# Fitting a nanobody to the helical surface of a FeoC domain protein

A surface that mixes oily and charged side chains poses two chemical problems at once. A binder must cover the hydrocarbon closely enough to exclude water, yet leave nearby polar groups with either solvent or a partner. The target here, an HTH-type FeoC domain-containing transcriptional regulator from Psychromonas, presented such a surface, with leucine, proline and tyrosine lying among lysine, arginine and glutamate.

Target sequence: MILKSIYEYLQQAGRVEESALLKHFHLRQAGLDALIAPLMRSGKVQKSVHQRGEQLPPIIYYSTTDKQQIPALTIV

Starting nanobody: DVQLVESGGGLVQPGGSLRLSCAASESIFRGNLMAWYRQGPGEQRELVAVIDDVGFTDYADSVKGRFTISRDNAKNMVYLLMSNLRPEDTAVYYCNRFEDEPWGQGTQVTVSS

Predicted starting complex, target first:
Amino acid sequence: MILKSIYEYLQQAGRVEESALLKHFHLRQAGLDALIAPLMRSGKVQKSVHQRGEQLPPIIYYSTTDKQQIPALTIV
Amino acid sequence: DVQLVESGGGLVQPGGSLRLSCAASESIFRGNLMAWYRQGPGEQRELVAVIDDVGFTDYADSVKGRFTISRDNAKNMVYLLMSNLRPEDTAVYYCNRFEDEPWGQGTQVTVSS
Repeated sequence: MILKSIYEYLQQAGRVEESALLKHFHLRQAGLDALIAPLMRSGKVQKSVHQRGEQLPPIIYYSTTDKQQIPALTIV
Repeated sequence: DVQLVESGGGLVQPGGSLRLSCAASESIFRGNLMAWYRQGPGEQRELVAVIDDVGFTDYADSVKGRFTISRDNAKNMVYLLMSNLRPEDTAVYYCNRFEDEPWGQGTQVTVSS
């Protein structure tokens, strides 16, 4: 079950960059979004956004909700 | 203080079918990712199937194509329809929120000729 595999990976790794999840699980963006959504809706996974300067795209991270957040990140 | 009640287990022959039921309190059920787990003799509890409140489902590879999870949001019920049962499906089956505690008593499923 890939949903459980993603959850367990986040539990072990802590905070994981979205691009790393896409690469590790061989997923396209839409595929990851579809699997993360039920985990976020149930309160098991949270999204954090790291802003980099005005000209750079933000970096998106995921973690399980029992992890302590880094103050410079935005929880969604 | 019983918030999860599993039922519908029993003795069935190989190739048979059973439908398990889970009655959950509203606080456990509403809006949550619900799951069925099982634990065979001498084994660790394993995740069998999940369902969320908007129709997402996923299954363990060992049961895919044979088991169907469903839910009734009006009654706070989760179901597991088990088809083409095999002896290795013998276990106590538990219902809960995904990756949460505590556990109910479970319901015994025994597949034997």

Residues were numbered sequentially along each chain, without an antibody numbering scheme. All structures and binding effects were computed rather than measured, and the predictions may be mistaken.

In the starting model, the nanobody's framework residue Leu47 and CDR2 residues Val50 and Asp58 gathered around target Met1. Also in CDR2, Phe56 covered target Leu3, Leu35 and Pro38, while Asp52 formed a salt bridge with target Arg41. From CDR3, Phe98 and Glu99 lay against target Tyr7. Each design was made by mutating the best nanobody so far, called the template, and was compared with it.

## 1. Leu33Tyr/Asp58Ile

Predicted binding was greatly reduced by Leu33Tyr/Asp58Ile, and the starting nanobody remained the template. Leu33 in CDR1 had grazed target Leu3, Pro38, Leu39 and Ser42, while Asp58 had rested against target Met1. The mutant could not be placed reliably on the target. Either the larger ring at 33 or the loss of the carboxylate at 58 could have been responsible.

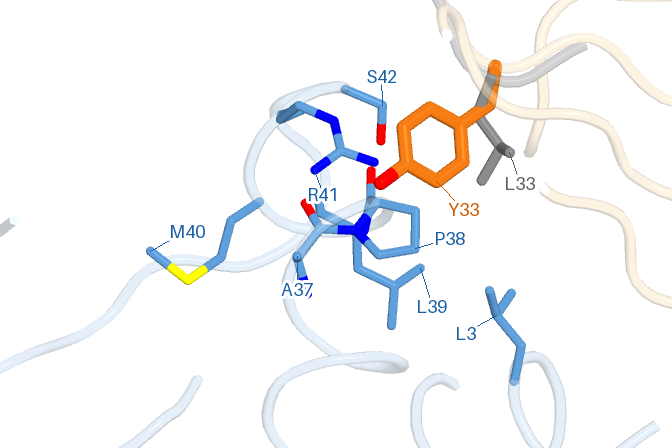
Leu33Tyr near target Leu3, Pro38, Leu39 and Ser42, laid onto the template's pose, with the old side chain gray, the new one orange and target residues blue. Here and below, any dashes link polar atoms that lie close in one sampled model; some don't hold up in repeat predictions, and the text doesn't count them.

## 2. Asp58Tyr

Asp58Tyr alone was expected to give a much weaker binder and was discarded. An aromatic ring can pair well with methionine, but replacing the aspartate beside target Met1 left no dependable model of the complex. This suggested that the position needed a small side chain, a negative charge, or both.

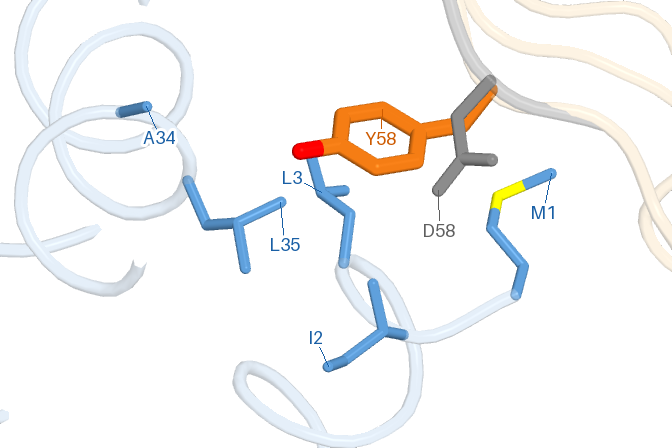
Asp58Tyr, overlaid on the template's pose beside target Met1, Ile2 and Leu3.

## 3. Asn32His/Phe98Ile

Computed binding fell steeply with Asn32His/Phe98Ile, so neither mutation was kept. Asn32 in CDR1 had only brushed target Ser42. Phe98 had contacted target Leu3, Tyr7 and Leu39 and made a backbone hydrogen bond to Lys44. No convincing pose emerged for the mutant. Loss of the broad phenyl ring seemed the likelier cause, although the histidine could not be excluded.

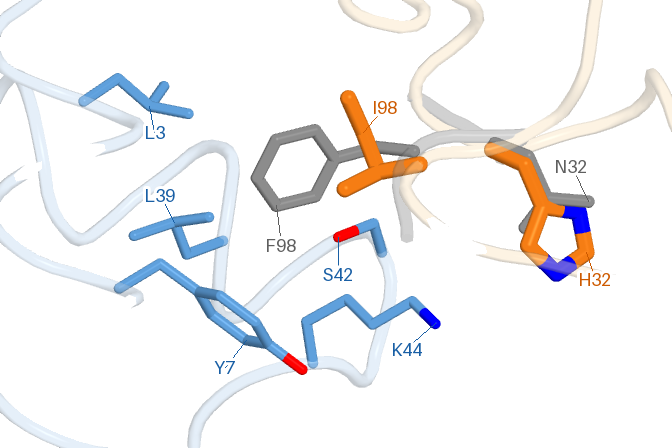
Asn32His/Phe98Ile, superimposed on the template's pose with target Leu3, Tyr7, Leu39, Ser42 and Lys44.

## 4. Asp53Ser

Asp53Ser improved predicted binding and became the template. Asp53 in CDR2 had made marginal contact with target Arg41, whereas serine had no lasting contact at all. Elsewhere, the binder's Phe98 gained contact with target Lys4. These changes did not clearly explain the gain. One possibility was that Asp53 added charge beside Asp52, which already paired with the arginine, without earning a salt bridge of its own.

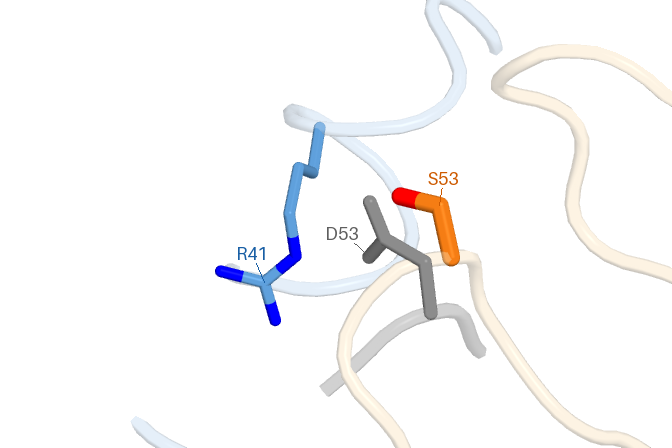
Asp53Ser shown with target Arg41.

## 5. Glu99Asp

Predicted binding was essentially unchanged by Glu99Asp, and the template kept its glutamate. Glu99 had lain against target Tyr7, close to the similarly charged Glu8. The shorter aspartate preserved the Tyr7 contact and a backbone hydrogen bond to target Lys44, and added hydrogen bonds to Tyr7 and Gln11. However, the binder's Phe98 lost touch with target Lys4. Exposed hydrogen bonds largely replace bonds to water, which may explain why they brought no net benefit.

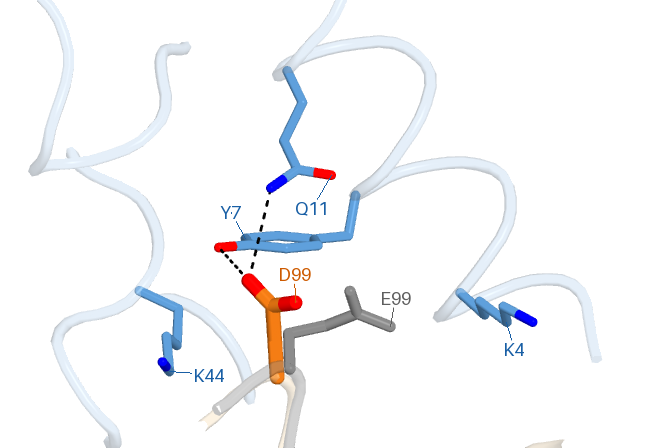
Glu99Asp among target Lys4, Tyr7, Gln11 and Lys44.

## 6. Asp58Asn/Tyr59Phe

Predicted affinity was far lower for Asp58Asn/Tyr59Phe, which was set aside. Asn58 still met target Met1, and Phe59 skimmed it as tyrosine had. The binder's Phe98 lost its contact with target Lys4, but the contacts otherwise offered little explanation. Because asparagine is about the size of aspartate, the result hinted that charge mattered at 58, though removal of the Tyr59 hydroxyl may have contributed.

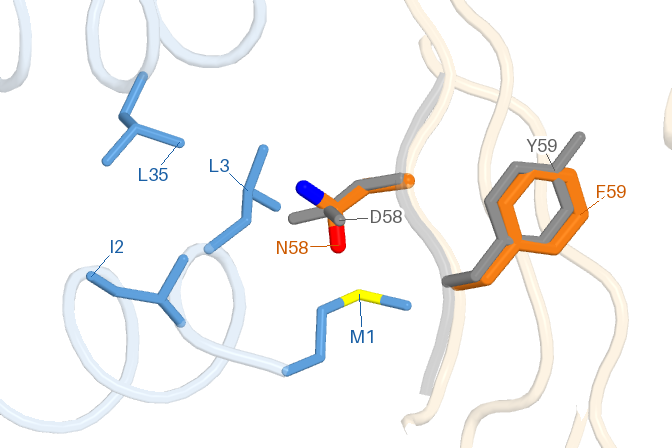
Asp58Asn/Tyr59Phe beside target Met1, Ile2, Leu3 and Leu35.

## 7. Phe56Tyr

Computed binding went down with Phe56Tyr, and phenylalanine was retained. Both rings lay against target Leu3 and Pro38, so no lost contact accounted for the decline. The added hydroxyl may have been poorly accommodated on this nonpolar patch, where it could lose water without finding a partner.

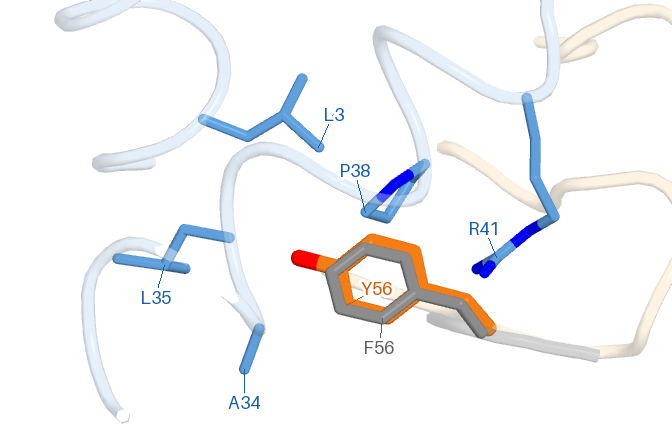
Phe56Tyr with target Leu3, Leu35, Pro38 and Arg41.

## 8. Asp58Lys

Asp58Lys sharply reduced predicted binding and was not carried forward. The aspartate's contact with target Met1 gave way to a complex whose arrangement was uncertain. Lysine both lengthened the side chain and reversed its charge. A positive group would plausibly be unwelcome here, near the positive end of the dipole of the target's first helix.

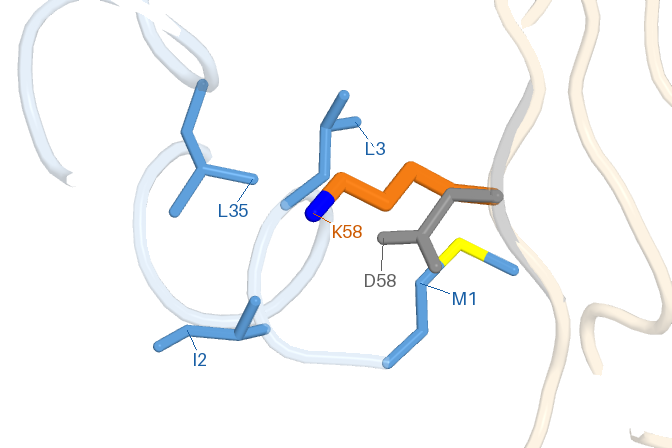
Asp58Lys, placed on the template's pose near target Met1, Ile2 and Leu3.

## 9. Phe56Met

With Phe56Met, the nanobody was expected to be a far weaker binder, and the template stood. Phenylalanine had covered target Leu3 and Pro38, but methionine only glanced off Pro38 and Arg41. A new hydrogen bond from the binder's Asp58 to the backbone of target Leu3 did not compensate. Together with the tyrosine result, this suggested that the patch preferred a flat, wholly nonpolar ring.

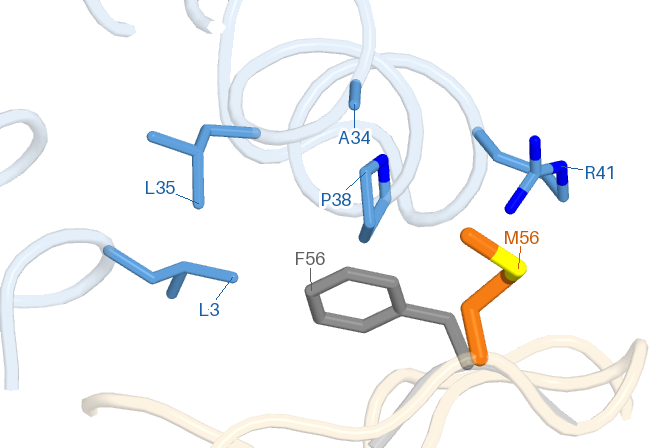
Phe56Met near target Leu3, Leu35, Pro38 and Arg41.

## 10. Glu99Trp

Predicted affinity was higher with Glu99Trp, which joined Ser53 in the template. Glutamate had touched target Tyr7 while sitting near the negative charge of Glu8. Tryptophan spread across target Lys4, Tyr7, Glu8 and Gln11 and hydrogen-bonded to Gln11, although the backbone bond to Lys44 was lost. The binder's Asp58 also gained contact with target Leu3 and a hydrogen bond to its backbone.

The indole probably suited this helical face because it could cover the hydrocarbon portions of polar side chains while offering a hydrogen bond donor. Since aspartate had brought no predicted gain, broader coverage seemed more important than the bond to Gln11 alone.

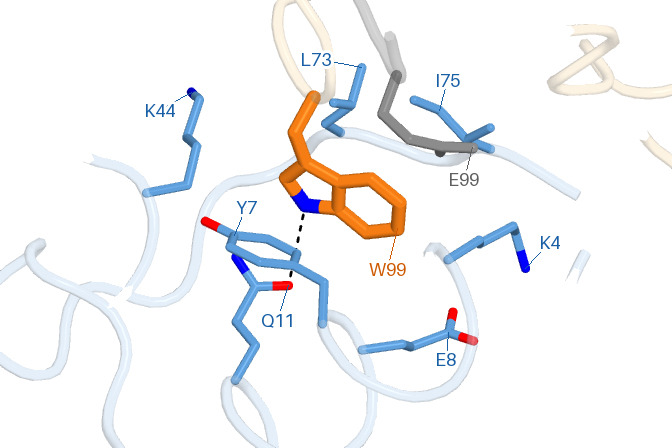
Glu99Trp against target Lys4, Tyr7, Glu8 and Gln11.

## 11. Asp58Trp

Computed binding dropped heavily with Asp58Trp, and the mutation was rejected. In this template, Asp58 touched target Met1 and Leu3 and hydrogen-bonded to the Leu3 backbone. The tryptophan mutant had no trustworthy pose. Backbone NH groups in the first turn of a helix lack partners within the helix, and a compact carboxylate can cap them. Such a role would fit the poor predictions for all the replacements at 58.

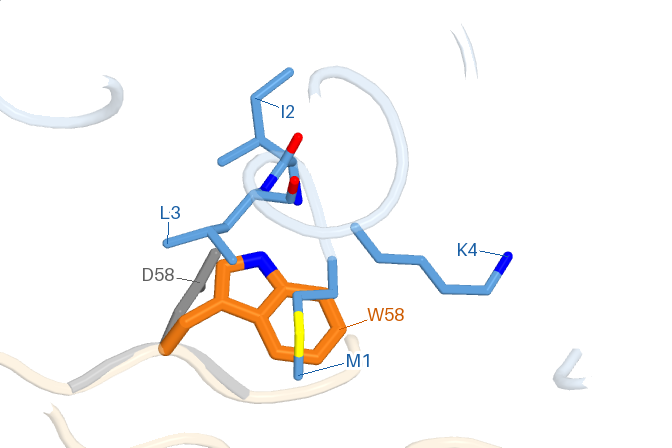
Asp58Trp, overlaid on the template's pose with target Met1, Ile2, Leu3 and Lys4.

## 12. Leu33Trp

Leu33Trp gave much lower predicted affinity, so leucine stayed. Leu33 had made only light contact with target Leu3, Leu39 and Ser42, but the larger residue yielded no well-defined complex. Light contact evidently did not guarantee spare room. Crowding by an aromatic ring was a reasonable inference, also consistent with the earlier design containing Tyr33.

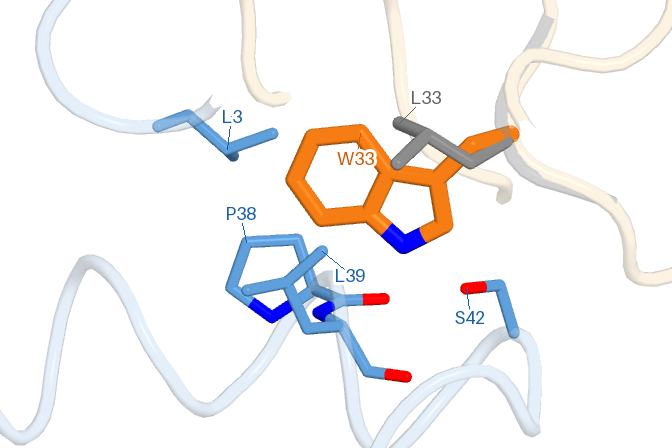
Leu33Trp, laid onto the template's pose near target Leu3, Pro38, Leu39 and Ser42.

## 13. Asp100Ser

Predicted binding was reduced by Asp100Ser, leaving the template unchanged. Asp100 in CDR3 had formed a salt bridge with target Lys44, and serine made no persistent contact in its place. The binder's Trp99 gained a backbone hydrogen bond to Lys44, while Asp58 lost its close fit against target Leu3. The small neutral side chain probably gave up a useful interaction without supplying another.

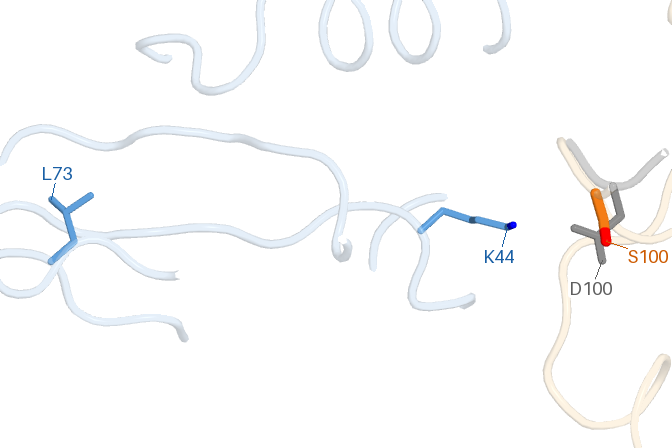
Asp100Ser with target Lys44 and Leu73.

## 14. Gly31Val

Gly31Val was expected to be a weaker binder and was dropped. Both residues at this CDR1 position lay at the fringe of target Arg41 and Ser42, so the added hydrocarbon gained little. Meanwhile, the binder's Phe98 lost contact with target Leu3. Glycine permits backbone angles that valine disfavors, and the mutation may have strained the loop, but the contacts did not establish this.

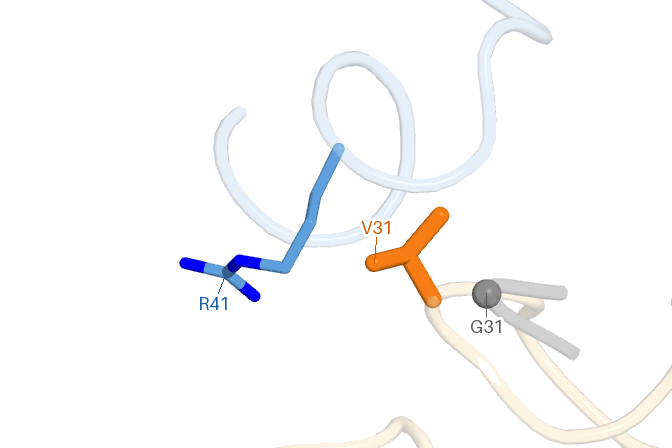
Gly31Val beside target Arg41.

## 15. Asn32Asp/Phe98Met

Asn32Asp/Phe98Met lowered computed binding by a wide margin and was not adopted. Position 32 remained in faint contact with target Ser42. Phe98 had engaged target Leu3, Tyr7, Leu39 and Lys44, whereas methionine reached only Lys4. The binder's Trp99 shifted toward target Leu39 and Lys44, giving up Glu8 and Gln11. The phenyl ring may therefore have positioned its neighbor as well as covering the target, though an effect of Asp32 could not be separated.

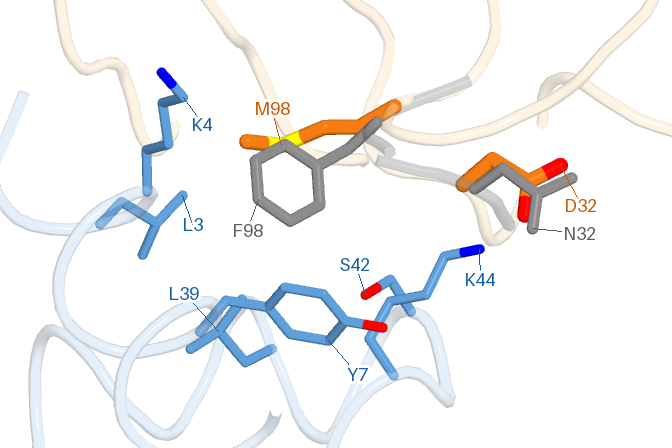
Asn32Asp/Phe98Met with target Leu3, Lys4, Tyr7, Leu39, Ser42 and Lys44.

## 16. Val54Gly/Trp99Glu

Predicted affinity was much lower with Val54Gly/Trp99Glu, and both mutations were discarded. Val54 in CDR2 had leaned on target Arg41, a contact glycine could not maintain. Glu99 kept target Tyr7 and recovered the backbone bond to Lys44, but lost Lys4, Glu8 and Gln11. The binder's Asp58 also fitted less closely against target Leu3. Reversing the favorable tryptophan mutation probably explained part of the decline, and the missing valine may have added to it.

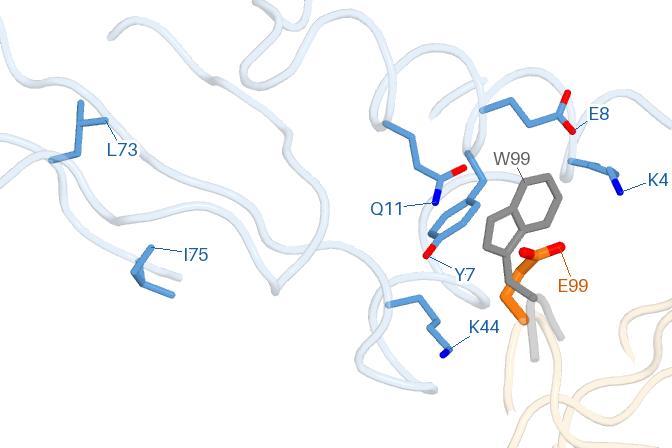
Trp99Glu near target Lys4, Tyr7, Glu8, Gln11 and Lys44.

## 17. Leu33Ile/Asp100Glu

Computed binding went up with Leu33Ile/Asp100Glu, and this design became the template. Where leucine had made glancing contacts, Ile33 settled against target Pro38, Leu39 and Ser42. Glu100 exchanged the salt bridge to target Lys44 for contact with Ile70, and the binder's Phe98 lost contact with target Leu3. Isoleucine's earlier branching may have improved the fit without adding bulk, while glutamate's extra methylene may have helped it reach a nonpolar neighbor. Neither mutation was tested alone, so the gain belonged to the pair.

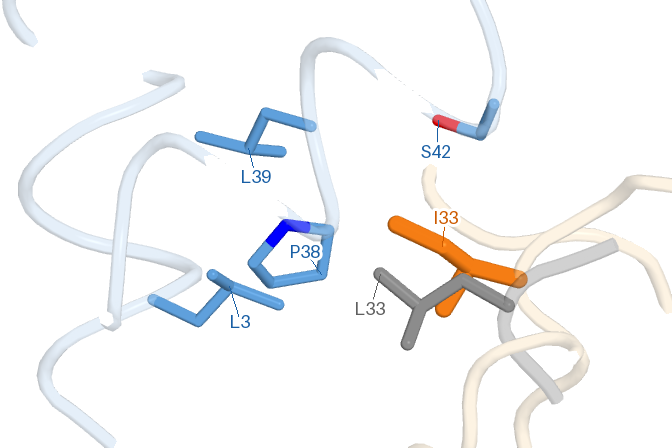
Leu33Ile against target Leu3, Pro38, Leu39 and Ser42.

## 18. Trp99Glu/Glu101Gly

Predicted binding was strongly reduced by Trp99Glu/Glu101Gly, and the template was retained. Of the tryptophan's target contacts, Glu99 kept only Tyr7, and it again brought negative charge near Glu8. Gly101 in CDR3 lost the glutamate's slight contacts with target Ile70 and Ala72. The binder's Phe98 and Glu100 both engaged target Lys44, the latter through a salt bridge, but Asp58 lost its hydrogen bond to the target Ile2 backbone and its fit against Leu3. Loss of the indole was again a likely cause, with the glycine's share unknown.

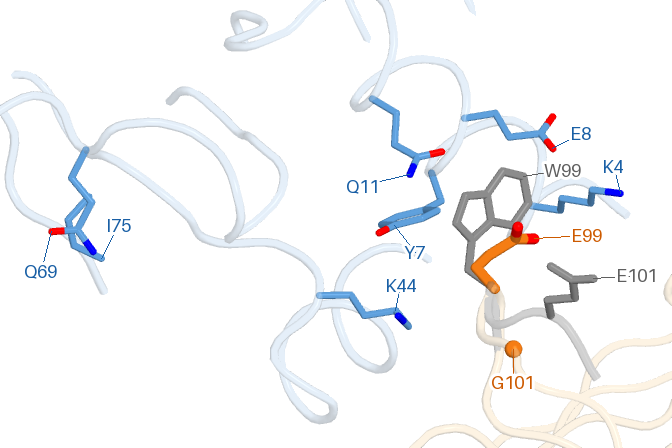
Trp99Glu/Glu101Gly with target Lys4, Tyr7, Glu8, Gln11 and Lys44.

## The final nanobody and what the predictions favored

The best design overall was design 17, which carried Leu33Ile/Asp53Ser/Glu99Trp/Asp100Glu. It was expected to be a much stronger binder than the starting nanobody, although its modelled interface was only moderately certain.

Final sequence: DVQLVESGGGLVQPGGSLRLSCAASESIFRGNIMAWYRQGPGEQRELVAVIDSVGFTDYADSVKGRFTISRDNAKNMVYLLMSNLRPEDTAVYYCNRFWEEPWGQGTQVTVSS

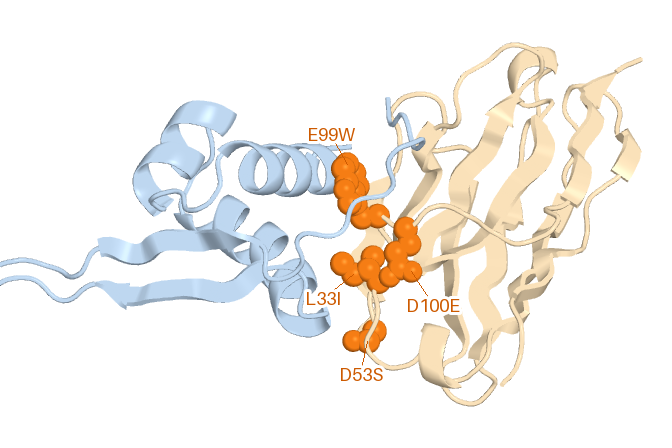
The final complex, with the target pale blue, the nanobody pale orange and the side chains that differ from the start as orange spheres.

The predictions favored a compact acid at the start of the target's first helix, where the binder's Asp58 hydrogen-bonded to the backbone of Ile2 and Leu3. They also favored aromatic coverage of the helical surfaces: Phe56 over target Leu3, Leu35 and Pro38, Phe98 against Lys4, Tyr7 and Leu39, and Trp99 across Lys4, Tyr7, Glu8 and Gln11. The case for Phe98 rested only on double mutants. Leu47 and Val50 around target Met1, and the Asp52 salt bridge to target Arg41, persisted but were never varied.

Around this core, the preferred binder had a modest aliphatic residue at 33, glycine at 31, serine at 53, valine at 54 and an acid at 100, with Ile33 and Glu100 supported only as a pair. The choices to avoid were large rings at 33, bulky or positive residues at 58, a hydroxyl or flexible chain at 56, and a return to an acid at 99, beside target Glu8.